Designing a minibinder against a Lentilactobacillus DUF1835 protein

The target is a DUF1835 domain-containing protein from Lentilactobacillus, possibly just one domain of it.

Target sequence: MTLMTCIGDEDMPVDVTFDDTFSGLLRYYYRKKHVKQRILTLPLSLDFGNIKTANIVRTRASFLEELSRNTHGYSVKEEIQKIRDNLSFLEVLIESGTSFRIWWTNKAADYCGFIWLCDRLKTVENEVEQIKVPTLFPRENQTLLEINEGLSGLSCDLIDEFKLFERQQKHPAGL

The starting binder has 80 residues: MSLISIWRRYLFRIMALLYLFLKDNPNPKIIKGSHTIIVKADNLTPKQRKEFKELIKELEELEEKVIREFRAAVLERFFS

A model of the two together, with the target as the first chain:
Amino acid sequence: MTLMTCIGDEDMPVDVTFDDTFSGLLRYYYRKKHVKQRILTLPLSLDFGNIKTANIVRTRASFLEELSRNTHGYSVKEEIQKIRDNLSFLEVLIESGTSFRIWWTNKAADYCGFIWLCDRLKTVENEVEQIKVPTLFPRENQTLLEINEGLSGLSCDLIDEFKLFERQQKHPAGL
Amino acid sequence: MSLISIWRRYLFRIMALLYLFLKDNPNPKIIKGSHTIIVKADNLTPKQRKEFKELIKELEELEEKVIREFRAAVLERFFS
């Protein structure tokens, strides 16, 4: 049976990313294609600080408090609330039986987010797919090499040229 | 070694290999953005074109080698 793309939003996998810039790009990409798509963004910065507690919100709050002491204009309260909202949305999606499509790269923040999420999802029955985005993009008949540092470097042209959605595959948990 | 340090070591080695290749290219162009590096190697002889393709393959193999160390460090961070 061929899955038809005209099914409503709740029948499509939710795209998950660990980078706000890529989340914005993906919203723009879908808007141009006239597709309504849910995107969950988990920019938890798990490549930094203490992550070895059961309460991820508490460890991120501690990390953000330390970061704010050295950064003018940063609102810890707003960032913590954003994290709570994103994690609450994740739990709602799990409970509703939503399929997930997780975008990740070898960049530390993306990969750490990916490992964390795979661990969270290892016991759920939800369908989980993943797209590993490469670092190296040989273009123009290999006369141009584009080297992207994480999801932030992607463009709509790269998504289409390298058919990144076709790279999806079912992922064994976390490894 | 920190996770960021491992990744930066890989990027540094990529740039070093690219500069060695490009020093013999008549009009090499490297454009560095905040998240992207673009290397354009126009006007290559057939020999230089083959060398560029081999370089791309070498960079892919280097990434896989470095990434094994990186992934082991990540798994230890989460599950040790």
């Amino acid at each position: 049976m061929t899955l038809m793309t005209c099914i409503g939003d709740e029948d499509m996998p939710v795209d998950v990313t660990f980078d706000d810039t890529f989340s914005g790009l993906l919203r723009y990409y879908y808007r141009k294609k006239h597709v309504k798509q849910r995107i969950l963004t988990l920019p938890l910065s798990l490549d930094f600080g203490n992550i070895k507690t059961a309460n991820i919100v508490r460890t991120r709050a501690s990390f953000l408090e330390e970061l704010s002491r050295n950064t003018h204009g940063y609102s810890v309260k707003e960032e913590i609330q954003k994290i709570r909202d994103n994690l609450s949305f994740l739990e709602v999606l799990i409970e509703s039986g939503t399929s997930f499509r997780i975008w990740w790269t070898n960049k530390a923040a993306d990969y750490c987010g990916f490992i964390w999420l795979c661990d969270r999802l290892k016991t759920v029955e939800n369908e989980v797919e993943q797209i590993k985005v490469p670092t190296l993009f040989p273009r123009e008949n290999q006369t141009l090499l584009e080297i992207n540092e994480g999801l932030s470097g992607l463009s709509c042209d790269l998504i289409d040229e390298f058919k990144l959605f076709e790279r999806q595959q079912k992922h064994p948990a976390g490894l | 070694m920190s996770l960021i340090s491992i990744w930066r070591r890989y990027l540094f080695r990529i740039m070093a290999l690219l500069y060695l290749f490009l020093k013999d290219n008549p009009n090499p162009k490297i454009i560095k953005g905040s998240h992207t590096i673009i290397v354009k190697a126009d006007n290559l002889t057939p020999k230089q074109r083959k060398e560029f393709k081999e370089l791309i393959k070498e960079l892919e193999e280097l990434e896989e080698k470095v990434i094994r160390e990186f992934r082991a460090a990540v798994l230890e961070r989460f599950f040790s």

The site includes an exposed strand edge around target T143 to I147, a loop carrying N106, and a largely hydrophobic patch around L46, I51, Y111 and I115. The binder pairs its second strand with that edge and lays its second helix across the surface, with help from its first helix. All structures and binding outcomes here are computed predictions, not measurements.

Each design is compared with the incumbent, the leading design at that point. Mutations always refer to binder residues.

1. Problem: What does V39T do in the binder's pairing strand? Solution: It scores below the incumbent. V39 makes a backbone hydrogen bond with target L145, whereas threonine loses it and only grazes target T143 and L144. The side chains are similar in shape, so the added polarity may unsettle the pairing.

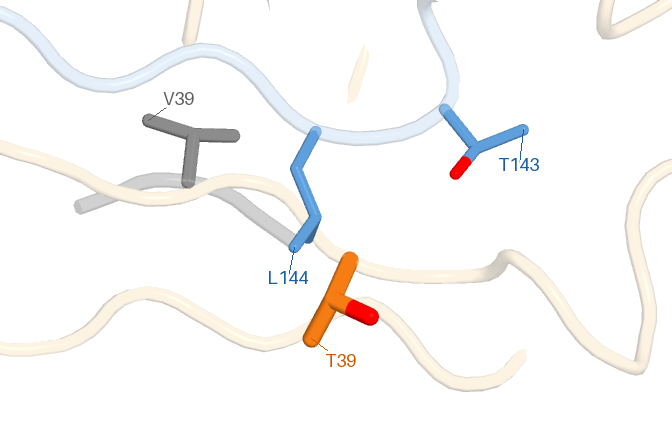
V39T near target T143 and L144, with the old binder overlaid on the new pose, the old side chain gray, the new one orange and target residues blue. In every panel, a dashed line is a polar contact in that particular model; some don't hold up in repeat predictions, and the text doesn't count them.

2. Problem: How does L3I+I37V, in the first helix and the strand, fare? Solution: The pair scores level with the incumbent. Position 3 still touches target D47, and position 37 keeps its backbone hydrogen bond with target I147. Both swaps stay aliphatic, which probably explains the tolerance.

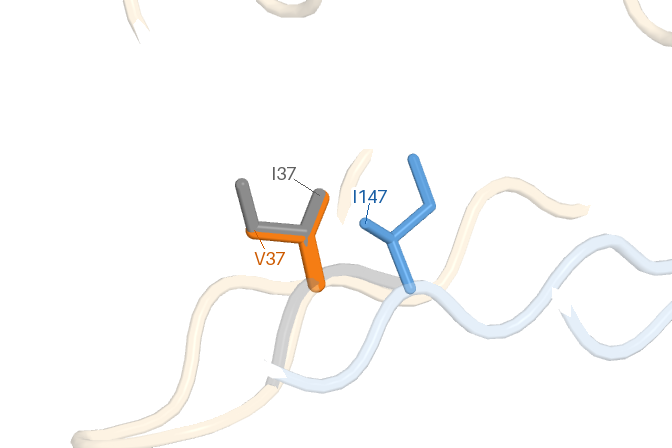
I37V beside target I147.

3. Problem: What happens when T36R puts a positive charge on the strand? Solution: The standing is unchanged. Threonine touches target E146 and hydrogen-bonds to N148. Arginine touches both and forms a salt bridge with E146 but gives up the hydrogen bond, so the exchange may simply be even.

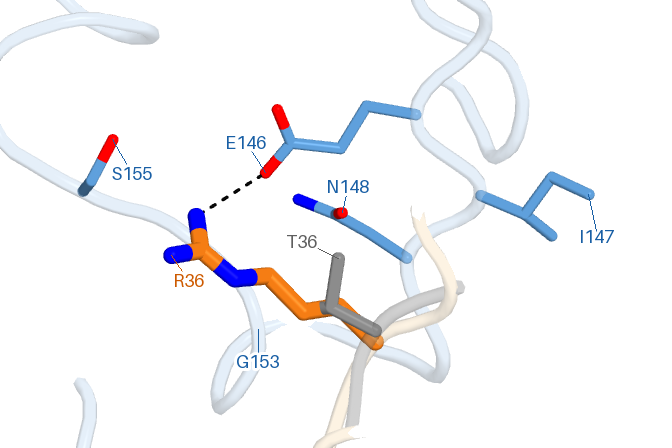
T36R with target E146, I147, N148, G153 and S155.

4. Problem: Does a longer strand side chain, I37M, make a difference? Solution: This design ties with the incumbent. Methionine retains the backbone hydrogen bond with target I147 and also rests against that residue, but the extra contact brings no predicted gain.

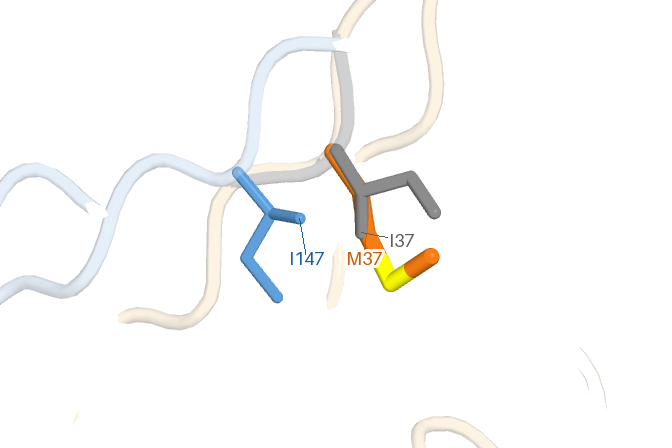
I37M next to target I147.

5. Problem: What about H35I, in the loop leading into the strand? Solution: The result falls below the incumbent. Like histidine, isoleucine bonds to the backbone of target E149 and touches S152, so local contacts do not explain the drop, although binder L3 and R77 lose touch with target D47. A hydrophobic side chain may suit these polar neighbours poorly.

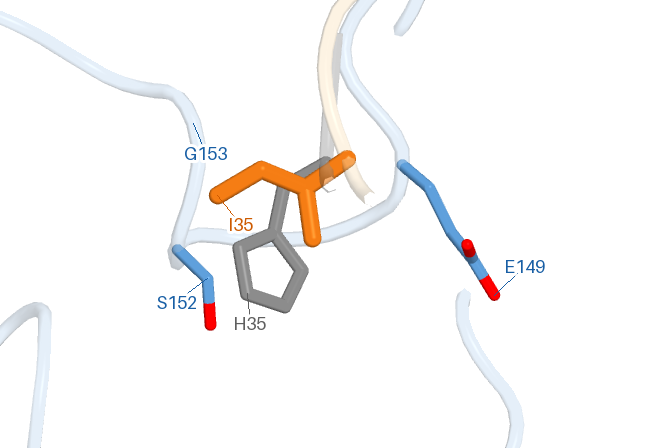
H35I with target E149, S152 and G153.

6. Problem: How does F78L, near the end of the second helix, compare? Solution: It scores about the same. Phenylalanine lies against target L46, I51, C112, I115 and W116, while leucine reaches only I51 and I115. Partial hydrophobic coverage appears sufficient here. The starting design remains the incumbent.

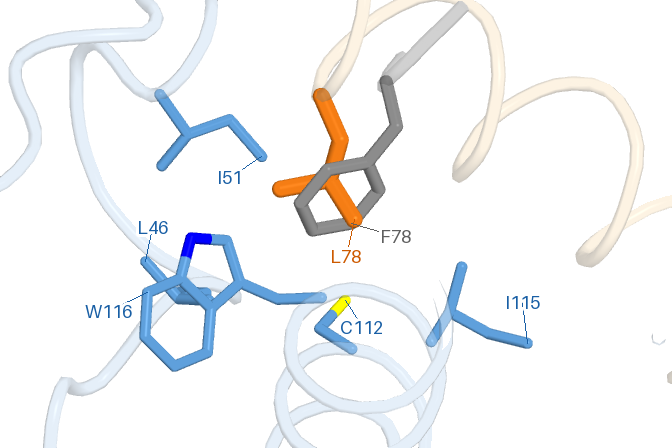
F78L among target L46, I51, C112, I115 and W116.

7. Problem: What follows from I4V+R49H, one mutation in each helix? Solution: The design scores above the incumbent and replaces it. Valine touches target F48, as isoleucine does. R49 hydrogen-bonds to the backbone of target N141, and histidine keeps that bond, adds another to the Q142 backbone and leans on T143. The compact polar ring may fit this turn better, though neither mutation is tested alone.

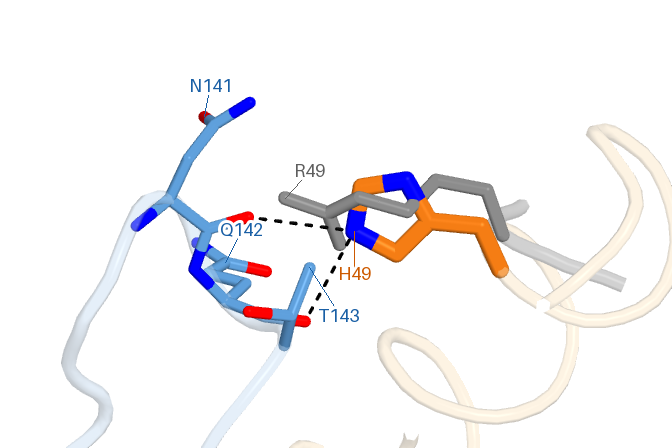
R49H with target N141, Q142 and T143.

8. Problem: What if I67F+F70L moves an aromatic ring one turn back along the second helix? Solution: This scores above the incumbent, and both mutations carry forward. I67 touches only target N106, whereas F67 also reaches W104 and Y111. L70 keeps the contact with target A108 but gives up the one F70 makes with Y111. The ring plausibly sits better beside the target's aromatic residues, with leucine making room, but the gain belongs to the pair.

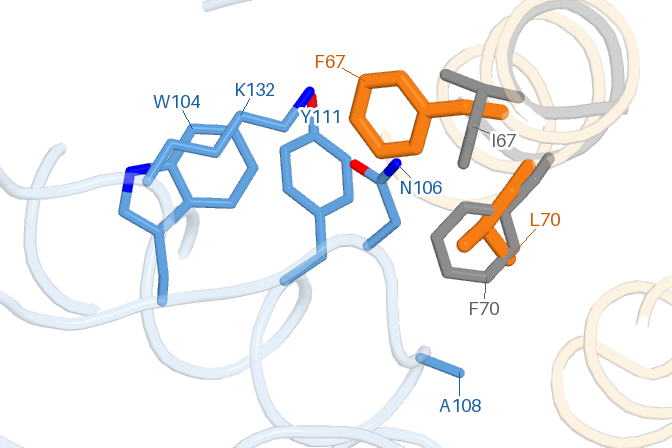
I67F+F70L with target W104, N106, A108, Y111 and K132.

9. Problem: How does V66Y, on the same helix, turn out? Solution: It comes in above the incumbent and takes its place. Valine has no lasting contact with the target. Tyrosine lies against target N106 and hydrogen-bonds to its backbone, while binder W7 trades N106 and K107 for E149. A long ring tipped with a hydroxyl seems to reach a loop that valine cannot.

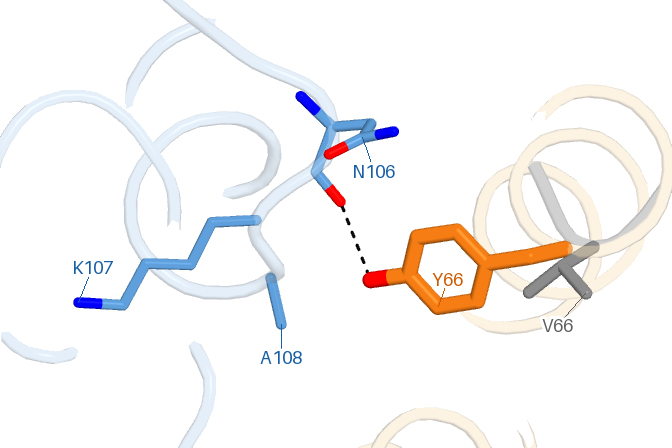
V66Y with target N106, K107 and A108.

10. Problem: What is the effect of the smaller, more polar L75T, late in the second helix? Solution: The design is on a par with the incumbent. Leucine by now only brushes target I115, and threonine makes no persistent contact, so there is probably little to lose.

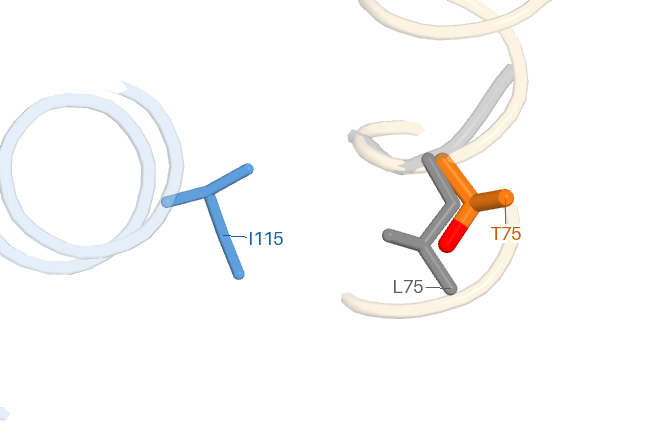
L75T near target I115.

11. Problem: How does H35F+I56M, in the loop and the second helix, compare? Solution: It scores below the incumbent. Phenylalanine keeps the backbone bond to target E149 and the contact with S152, but loses the further hydrogen bond that histidine now makes to E149. Methionine holds target Q142 and L145 but lets go of P138. Either loss could matter, although the first echoes H35I.

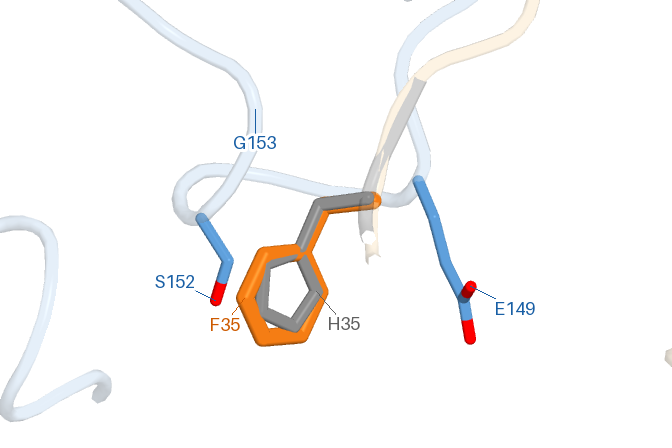
H35F with target E149, S152 and G153.

12. Problem: What does E63W+F78V do to the second helix? Solution: The pair lands below the incumbent. Tryptophan touches target N106 and T135 but lacks glutamate's hydrogen bond to N106. Valine retains only target I115 from the patch that phenylalanine covers. Since leucine is tolerated at 78, valine may be too small, but the bulky tryptophan could equally be responsible.

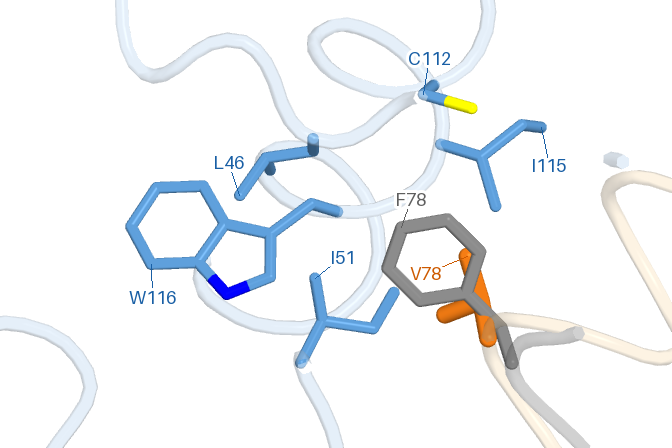
F78V among target L46, I51, C112, I115 and W116.

13. Problem: What comes of reversing a charge on the second helix with E60R? Solution: The design draws level with the incumbent. Both side chains rest against target L136, and binder E63 gains a hydrogen bond to target T135. A leucine neighbour presumably meets the side chain's carbon stem, with little regard for its charge.

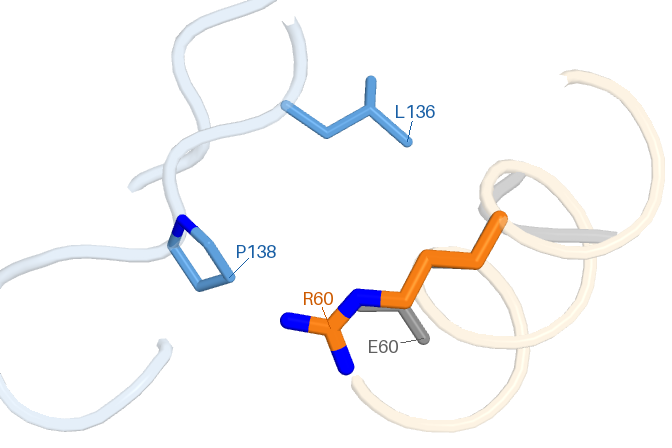
E60R with target L136 and P138.

14. Problem: How does I37R+R71L, adding arginine to the strand and removing it from the second helix, fare? Solution: It scores far below the incumbent. R37 keeps the backbone bond to target I147 and gains a salt bridge with E149, and L71 touches target Y111 as arginine does. These contacts do not explain the fall. Position 37 accepts valine and methionine, so a charge may be unwelcome there, but R71L cannot be ruled out.

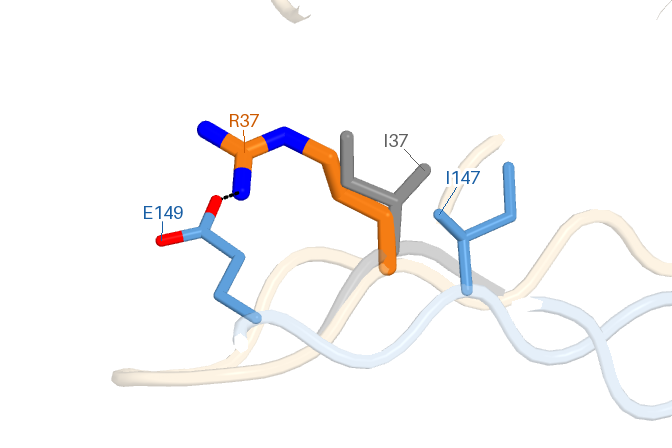
I37R with target I147 and E149.

15. Problem: What about the charge reversal E63K, midway along the second helix? Solution: It roughly matches the incumbent. Glutamate touches and hydrogen-bonds to target N106, while lysine lies against L136 instead. That bond thus looks dispensable, and its loss alone is unlikely to explain design 12.

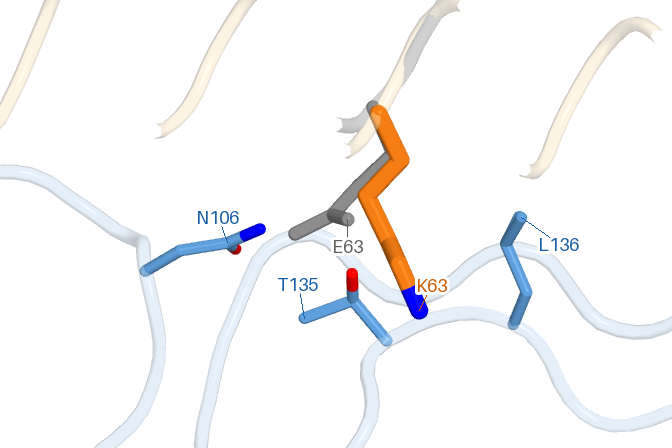
E63K with target N106, T135 and L136.

16. Problem: How does the small side chain of H35S do in the loop? Solution: It scores even with the incumbent. Serine keeps the backbone bond to target E149 and the contact with S152, and replaces histidine's additional E149 hydrogen bond with one to S152. Together with H35I and the design containing H35F, this suggests that polarity matters more than size here.

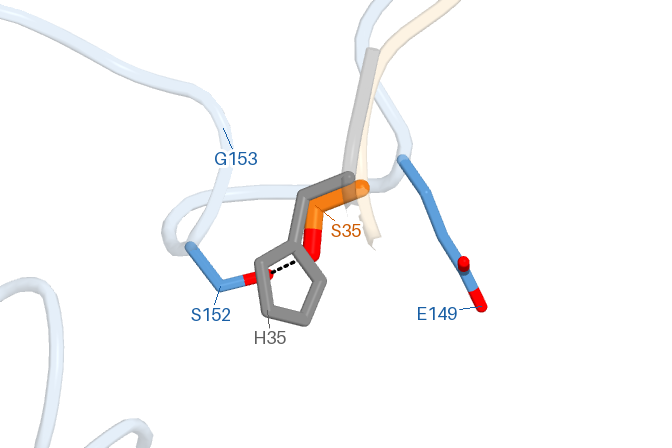
H35S with target E149, S152 and G153.

The best design overall is design 9, which carries I4V+R49H+V66Y+I67F+F70L. It scores far above the start, and its interface is predicted with confidence.

Final sequence: MSLVSIWRRYLFRIMALLYLFLKDNPNPKIIKGSHTIIVKADNLTPKQHKEFKELIKELEELEEKYFRELRAAVLERFFS

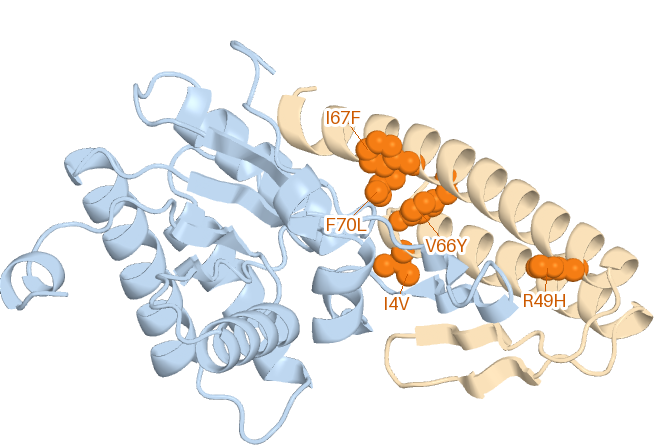
The final complex, with the target pale blue, the binder pale orange and side chains that differ from the start as orange spheres.

The predictions favor a binder that preserves backbone pairing from its positions 35, 37, 39 and 41 to target E149, I147, L145 and T143. They favor a polar residue at 35, a hydrophobic one at 37 and valine over threonine at 39. On the second helix, they favor tyrosine at 66, bonding to the backbone of target N106. They also support two pairs: F67 with L70, against target W104, A108 and Y111, and H49 with V4, the histidine gripping the turn at target N141 and Q142. Phenylalanine or leucine at 78 serves the patch around target I51 and I115.

Binder positions 36, 60 and 63 accept a positive charge, and 75 accepts threonine, all without predicted benefit. The changes to avoid are H35I, V39T, H35F+I56M, E63W+F78V and especially I37R+R71L, whose new salt bridge does not prevent a large predicted loss.